The target was a bacterial DUF211 domain-containing protein.

Target sequence: MESVKRVVLDVLKPHQPNALEFSKAIAEVGNDYRVKLTVVEVDENTETLQIEIIGSSIDFEAVQATITSLGGSLHSIDEVEVLSEEDTE

Starting binder sequence: MVRVEVHKPDGSIETDTVPRSERSAFLMRLAREFVPESEPGGYYDLRVYFFDEDGEIKYRTLLRLERAN

Backbone model:
């Protein structure tokens, strides 16, 4: 069983919602997610963000859907960390 | 379609082509393929490069694989 435990994303967002609201929405996708959002560049209409998400099993599709619903655009997936565990526990 | 190079820790390179919309699915497939090869508690890093139509690197992804035991 493979689980994604860390991702680092390059995201372009409009100025609204602000970074705090953006971060909270992503963190709410999972009950144990820790989100670190860094504003890398601010342009006239958009902000370029690096978003680090840590969790026990990250639902990437849900995270991507949340980003899109807030008006963000996933530009690239910079890092993915996967933990493999045997199903026998 | 984008061209992809997977750079393994031993220096070897595997190549493929994937639809632009399937980059995350491709990364998960790689994770399944290479996870049995990682050592427990250690890391097995794949550097994945996605190329655009001009042959320029468009995206770089570090895929870090860890096997629990």
């Amino acid at each position: 069983m493979e689980s994604v435990k860390r991702v680092v994303l390059d995201v372009l967002k409009p100025h609204q919602p602000n970074a705090l609201e953006f971060s909270k929405a992503i963190a709410e996708v999972g009950n144990d997610y820790r989100v670190k959002l860094t504003v890398v560049e601010v342009d006239e209409n958009t902000e370029t963000l690096q978003i680090e998400i840590i969790g026990s099993s990250i639902d990437f599709e849900a995270v991507q859907a949340t980003i899109t619903s807030l008006g963000g655009s996933l530009h690239s997936i910079d890092e993915v960390e996967v933990l493999s565990e045997e199903d026998t526990e | 379609m984008v061209r992809v190079e997977v750079h393994k820790p031993d220096g070897s390179i595997e190549t493929d082509t994937v639809p632009r919309s399937e980059r995350s699915a491709f990364l998960m497939r790689l994770a399944r393929e290479f996870v049995p090869e990682s050592e427990p508690g250690g890391y097995y890093d794949l550097r994945v490069y996605f190329f655009d139509e001009d042959g320029e690197i468009k995206y770089r992804t570090l895929l870090r694989l860890e096997r629990a035991n």

All structures and binding effects described here were predicted by computation, and none of the binders was made or measured.

The first trial made three changes in the binder's fourth strand: Tyr59Gly, Leu62Arg and Glu66Arg. Tyr59 had rested against target His75 and Ser76, with a hydrogen bond to the His75 backbone. Leu62 had paired backbone to backbone with target Asp78 and Val80, and Glu66 with Val82 and Ser84. Glu66 had also formed a salt bridge with target Lys5, touched Leu83 and sat near the like-charged Glu81. The variant ranked about level with the starting design, which remained the baseline. Both arginines kept the backbone pairing and formed salt bridges, Arg62 with target Glu79 and Arg66 with Glu81. These gains may have been offset by the loss of the tyrosine contacts and the Lys5 bridge, and by Arg62 lying near target Arg6.

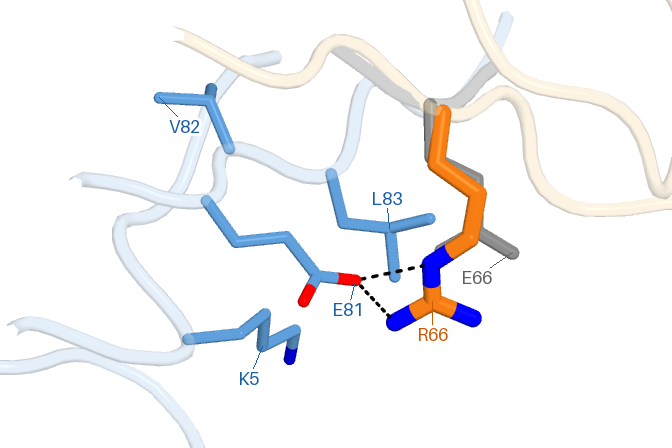
Glu66Arg is shown with the old side chain in gray, the new one in orange and target Lys5, Glu81, Val82 and Leu83 in blue. The close-ups each come from a single predicted structure, whose polar contacts are dashed; the description keeps to bonds found in a majority of the models.

Trial 2 made the change Arg64Lys in the same strand. Arg64 had lain against target Glu81 and shared backbone hydrogen bonds with Val80 and Val82. Predicted binding was essentially unchanged, and the arginine stayed. Lysine made the same contacts, as might be expected of another long, positively charged side chain.

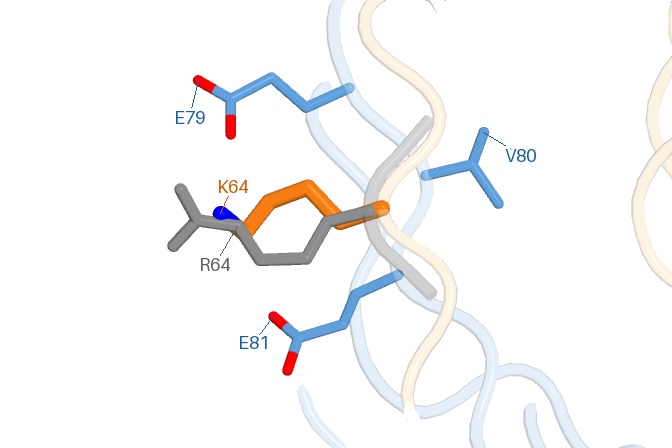
Arg64Lys is shown beside target Glu79, Val80 and Glu81.

In trial 3, Arg64Phe put an aromatic ring at that same site next to target Glu81. This variant was a poorer predicted binder and was set aside. The backbone bonds and the Glu81 contact persisted, so the likely cost lay in removing a positive charge beside an acidic residue.

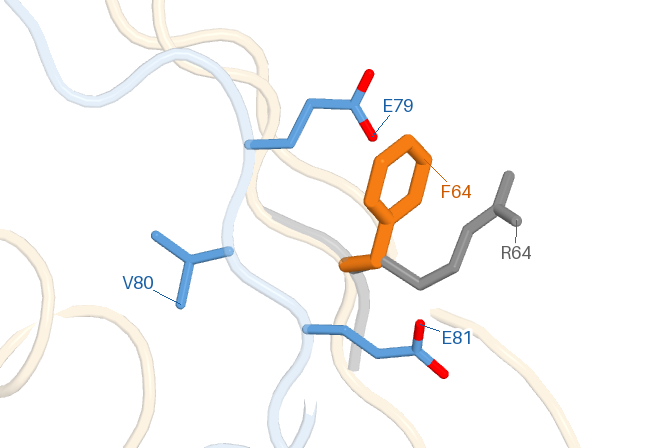
Arg64Phe is shown beside target Glu79, Val80 and Glu81.

Trial 4 introduced Ser24Phe in the binder's first helix, where the serine had touched only target Phe60. The change was predicted to strengthen binding greatly, and the variant became the baseline. Phe24 reached target Ile77 and Val80 as well as Phe60, probably covering a hydrophobic patch that the small, polar serine had left open. Elsewhere, binder Met28 gained contact with target Val82, while binder Tyr59 lost its hold on His75.

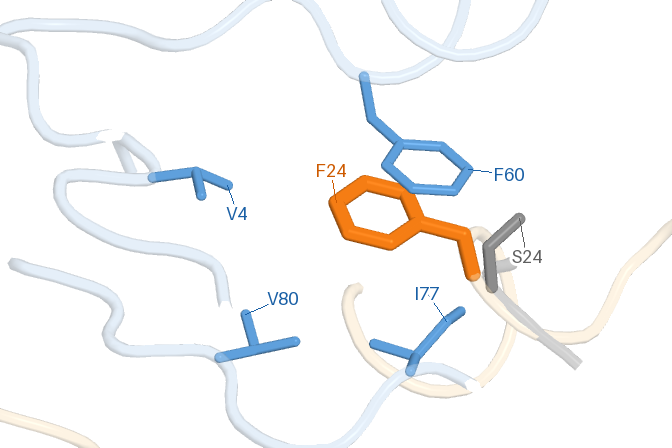
Ser24Phe appears among target Val4, Phe60, Ile77 and Val80.

Trial 5 tried Thr61Phe in the fourth strand. Thr61 had sat against target Ile77 and hydrogen-bonded to its backbone. The variant ranked far worse than the baseline and was dropped. It could not be placed reliably on the target, so any reason was tentative, but phenylalanine lacks the threonine hydroxyl and may have been too large for the space.

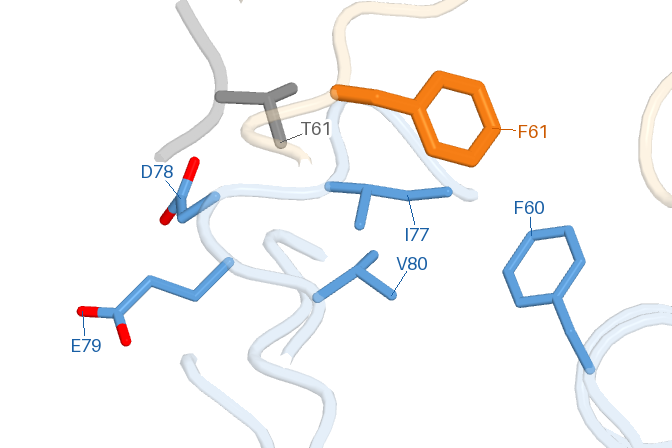
Thr61Phe is drawn with target Phe60, Ile77, Asp78, Glu79 and Val80.

Thr61Tyr, in trial 6, replaced the same threonine beside target Ile77 with a ring bearing a hydroxyl. It underperformed in silico by a wide margin, and Thr61 was retained. Again no dependable binding mode emerged. A hydroxyl at the far end of a ring presumably could not stand in for one held close to the backbone.

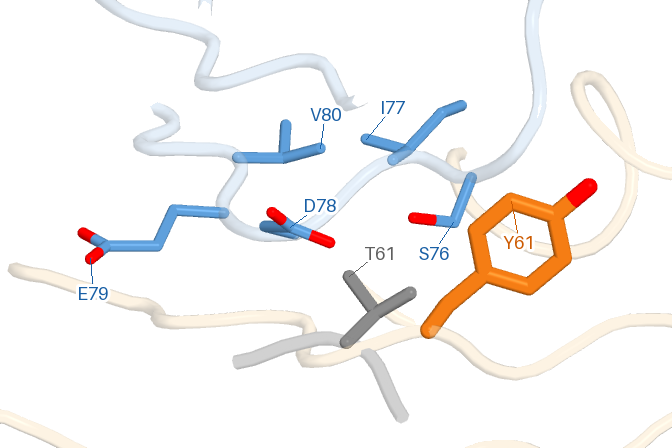
Thr61Tyr is drawn with target Ser76, Ile77, Asp78, Glu79 and Val80.

Trial 7 made Leu65Glu, at a fourth-strand position that had leaned on target Val82. The change was predicted to destabilize the complex severely and was not kept. Glu65 touched target Val82 and Ser84 but came close to Glu2. Binder Val35 lost contact with target Ser84 and binder Asn69 lost a hydrogen bond to the Glu86 backbone, although Tyr59 touched target His75 again. The likely penalty was a negative charge placed against a nonpolar side chain and near another acid.

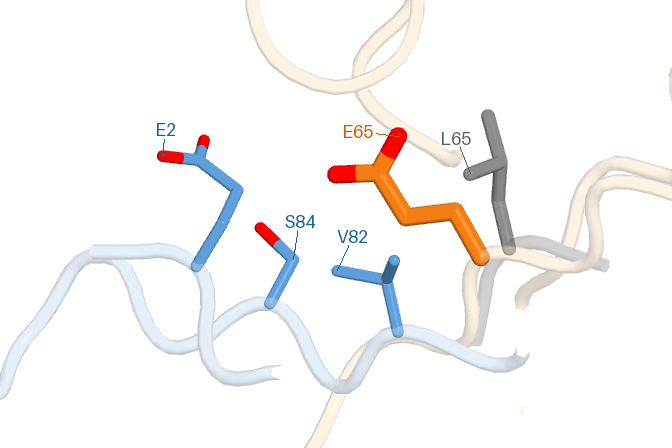
Leu65Glu is shown with target Glu2, Val82 and Ser84.

Trial 8 combined Phe24Ile, Met28Leu and Leu62Val. In the helix, Phe24 had covered target Phe60, Ile77 and Val80, and Met28 had met Val4 and Val82. In the strand, Leu62 had paired with target Asp78 and Val80. The combination was a much poorer predicted binder, and the baseline stood. Ile24 fell short of Val80 and Leu28 only grazed its partners, while Val62 kept the backbone bonds. Looser helix packing was a plausible cause, though no single change could be blamed.

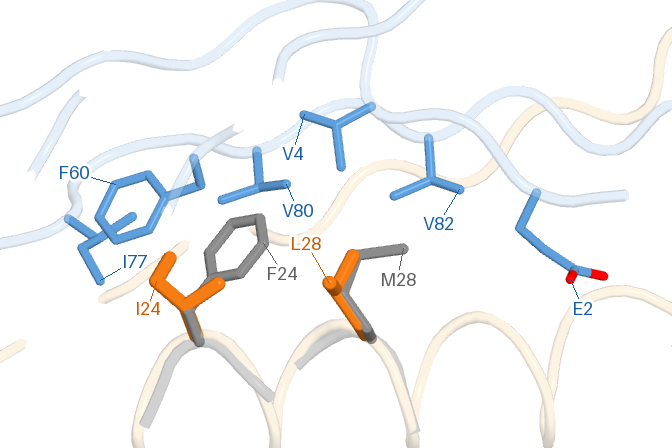
Phe24Ile and Met28Leu are shown with target Glu2, Val4, Phe60, Ile77, Val80 and Val82.

In trial 9, Phe24Met exchanged the ring lying on target Phe60, Ile77 and Val80 for a flexible chain. The ranking hardly moved, so Phe24 stayed. Methionine gave up Ile77 but still spanned Phe60 and Val80, which suggested that reach mattered more here than aromatic character.

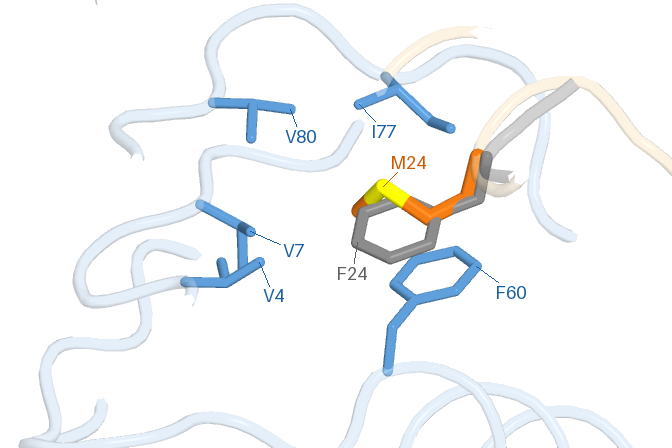
Phe24Met appears among target Val4, Val7, Phe60, Ile77 and Val80.

Trial 10 brought together Met28Gly, Leu63Gly and Arg64Thr. Met28 had contacted target Val4 and Val82, and Leu63 had rested on Val80 from the fourth strand. Arg64 had lain along target Glu81 while pairing with Val80 and Val82. The variant ranked far worse and was discarded. Its position on the target was uncertain. The glycines removed hydrophobic side chains and may have loosened the helix and strand, while threonine removed a positive charge, but these effects could not be separated.

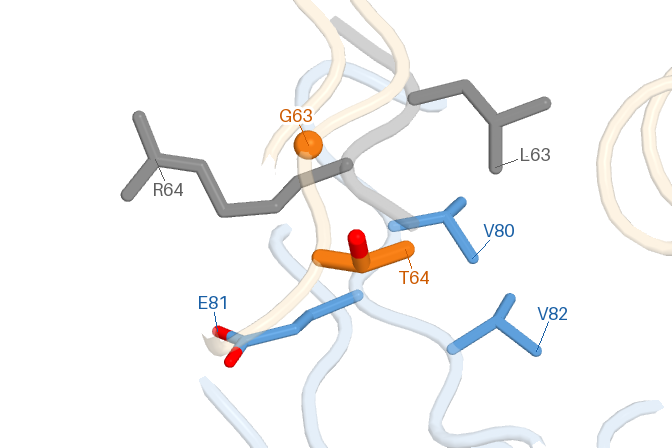
Arg64Thr and Leu63Gly are shown near target Val80, Glu81 and Val82, with the variant overlaid on the baseline's pose.

Trial 11 made Phe24Leu alone, again at the helix position facing target Phe60, Ile77 and Val80. Leucine was predicted to weaken binding sharply and was not adopted. It touched only Phe60, so hydrophobicity by itself appeared insufficient. Phenylalanine and methionine had both reached Val80, whereas serine, isoleucine and leucine had not, pointing to that contact as the likely difference.

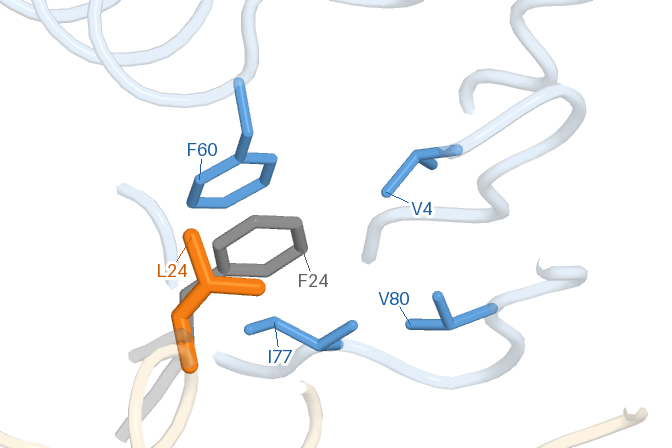
Phe24Leu appears among target Val4, Phe60, Ile77 and Val80.

Trial 12 repeated Arg64Lys on the baseline carrying Phe24, where the arginine still touched target Glu81 and paired with Val80 and Val82. The two designs performed alike in silico, and the baseline was unchanged. Lysine preserved those interactions. New contacts from binder Leu62 to target Glu79 and from binder Asn69 to target Glu86 brought no evident benefit.

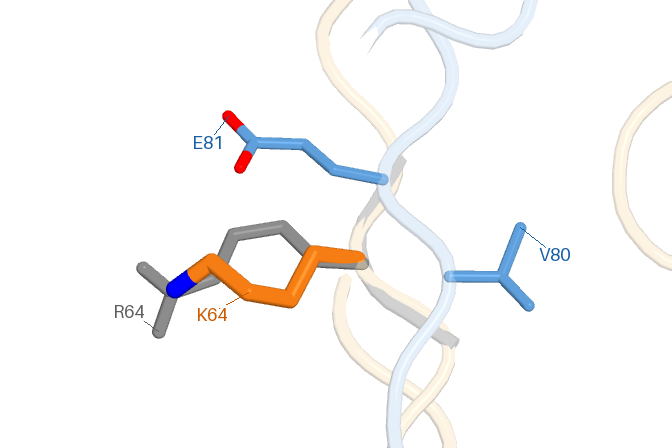
Arg64Lys is shown next to target Val80 and Glu81.

The change in trial 13 was Glu66Tyr. The glutamate had paired with target Val82 and Ser84, touched Leu83 and sat close to Glu81. The variant was neither a better nor a poorer predicted binder and was not carried forward. Tyrosine kept the backbone bonds and the Leu83 contact. Binder Arg23 gained a hydrogen bond to the backbone of target His75, and binder Leu62 met Glu79. Removing the like charge made little difference, so any repulsion was probably mild.

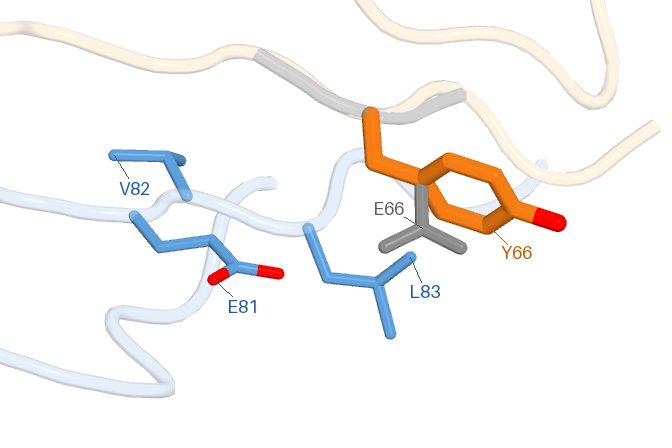
Glu66Tyr is drawn with target Glu81, Val82 and Leu83.

Trial 14 combined Phe24Leu, Leu27Trp and Arg64Tyr. Phe24 had covered target Phe60, Ile77 and Val80, its helix neighbor Leu27 had rested on Ile77, and Arg64 had flanked Glu81. Together the changes were predicted to destabilize the complex greatly, and none was kept. No trustworthy arrangement of the two chains was found. Phe24Leu had been very costly alone and a ring at position 64 had also been unfavorable, so the part played by the bulky tryptophan remained unknown.

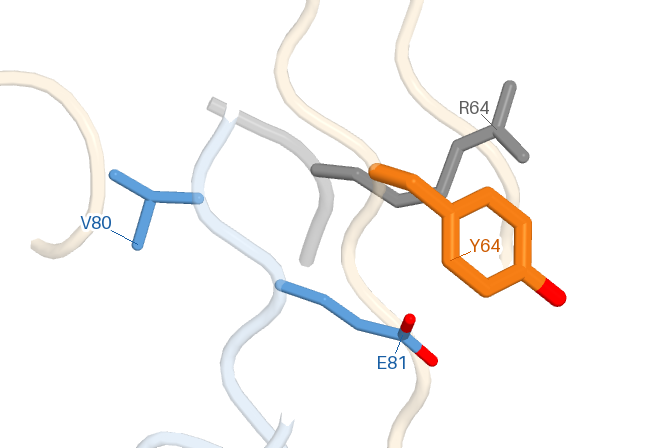
Arg64Tyr is shown next to target Val80 and Glu81.

Trial 15 made Tyr59Gln in the fourth strand, where the tyrosine by then lay against target Ser76 and Ile77. The variant outperformed the baseline in silico and replaced it. Gln59 kept both contacts and added a hydrogen bond to the Ile77 backbone. Its flexible amide probably suited the exposed backbone of this target strand better than a rigid ring did.

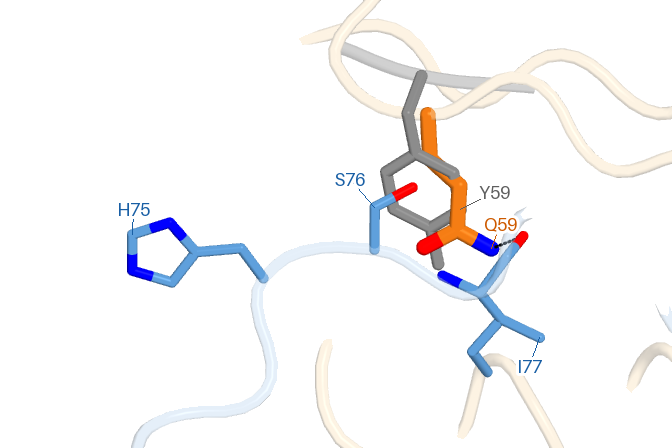
Tyr59Gln is shown with target His75, Ser76 and Ile77.

In trial 16, Lys58Ile altered the adjacent binder residue, which had only brushed target Ser76. There was no appreciable shift in rank, and the baseline kept its lysine. Isoleucine made only glancing contact with target His75 and Ser76, consistent with a position at the margin of the interface.

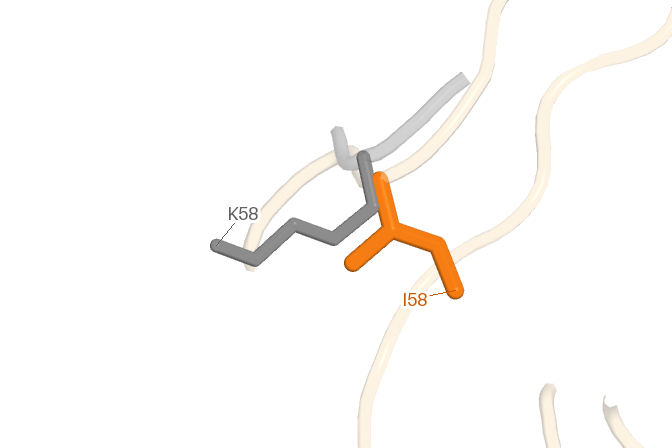
Lys58Ile is shown with no target residue near enough to be drawn.

Trial 17 introduced Leu27Ser in the first helix, where the leucine had pressed against target Ile77. The result was a far poorer predicted binder, so Leu27 remained. The variant had no reliable placement on the target. A small polar residue probably left a gap in the hydrophobic cluster around Ile77, and it may also have unsettled the helix.

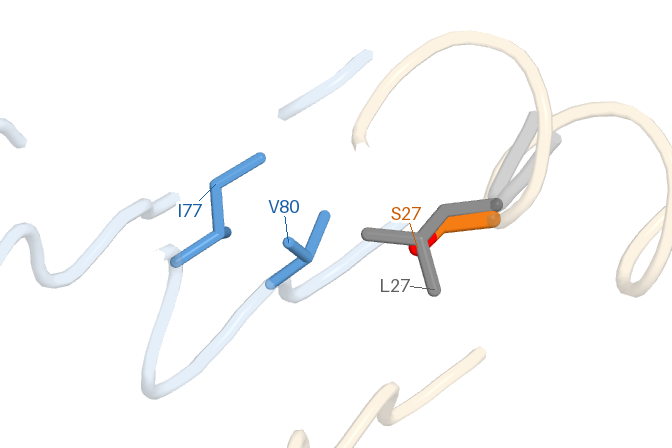
Leu27Ser is drawn with target Ile77 and Val80.

Trial 18 combined Ser38Val, Lys58Ile and Leu65Ile. Ser38, in a loop, had made no lasting contact with the target, Lys58 had skimmed target Ser76, and Leu65 had leaned on Val82. The variant ranked better, and all three changes entered the baseline. Val38 still had no regular partner, Ile58 lightly touched target His75 and Ser76, and Ile65 only grazed Val82. Binder Val35 picked up contact with target Glu2. These contacts did not readily explain the gain. Isoleucine's preference for strands might have helped, but Lys58Ile alone had been neutral, and no single change could be credited.

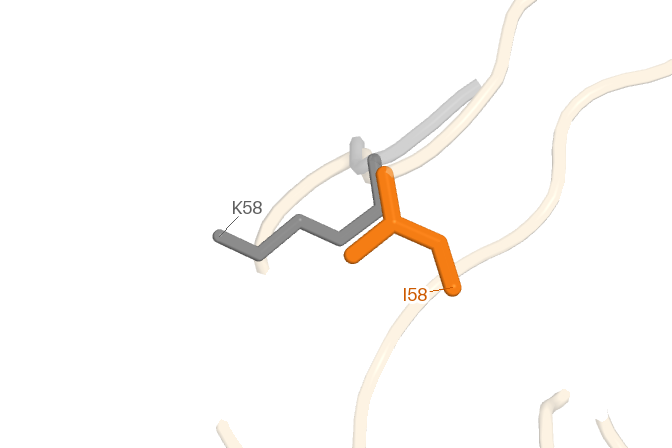
Lys58Ile, one of this trial's changes, is shown with no target residue within drawing range.

Trial 19 made Glu66Val, replacing the glutamate that touched target Leu83, lay near Glu81 and paired with Val82 and Ser84. Predicted binding stayed about the same, and the change was not taken up. Valine kept the backbone bonds and contacted Glu81 and Leu83, while binder Asn69 met target Glu86 and hydrogen-bonded to its backbone. As with tyrosine, the position seemed to contribute mainly through its backbone.

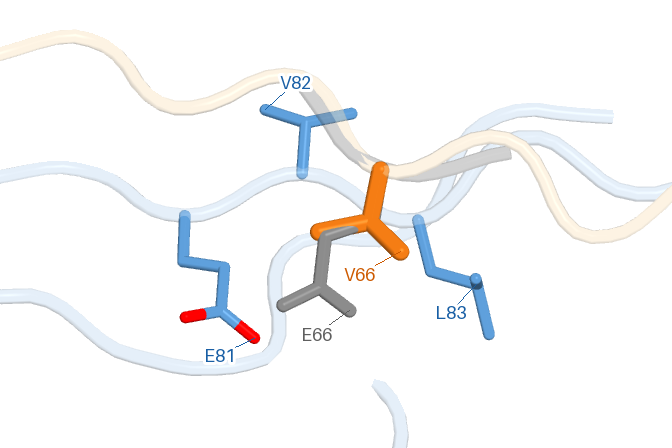
Glu66Val is drawn with target Glu81, Val82 and Leu83.

The best design overall was that of trial 18, which differed from the start by Ser24Phe, Ser38Val, Lys58Ile, Tyr59Gln and Leu65Ile. It ranked far better than the starting design, and its interface was predicted with confidence.

Final binder sequence: MVRVEVHKPDGSIETDTVPRSERFAFLMRLAREFVPEVEPGGYYDLRVYFFDEDGEIIQRTLLRIERAN

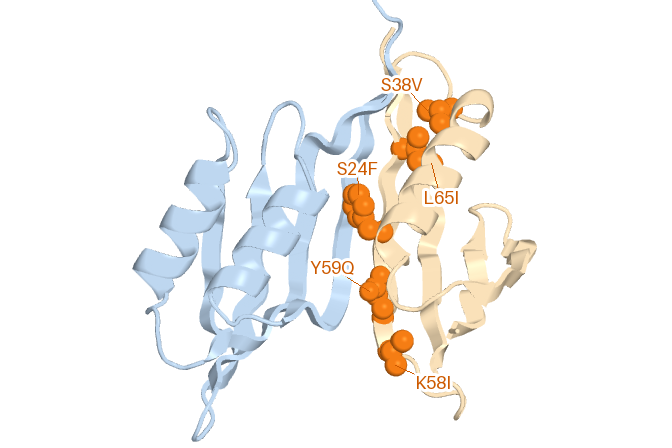
The whole final complex is shown with the target in pale blue, the binder in pale orange and the side chains that differ from the start as orange spheres.

Taken together, the predictions favored a binder that paired a strand with the target's strand from Asp78 to Ser84, using the backbones of binder residues 62, 64 and 66 and loop residue 68, and laid a helix over the neighboring hydrophobic surface. Binder position 24 called for a nonpolar side chain able to span target Phe60 and Val80, either phenylalanine or methionine. Leucine was favored at position 27, against target Ile77. Binder Met28, Ala31 and Leu63 completed the cover over target Val4, Val80 and Val82, although none was varied alone.

Along the binder's strand, the predictions favored Gln59 and the compact Thr61, each hydrogen-bonded to the backbone of target Ile77. They also favored arginine or lysine at position 64, beside target Glu81, and leucine or isoleucine at position 65, near Val82. Binder positions 58 and 66 were tolerant, and added salt bridges gave no net gain in the one combination that formed them. The choices predicted to weaken binding were serine or leucine at position 24, serine at 27, an aromatic ring at 61, phenylalanine at 64 and a negative charge at 65, along with a combination that stripped the side chains from positions 28 and 63.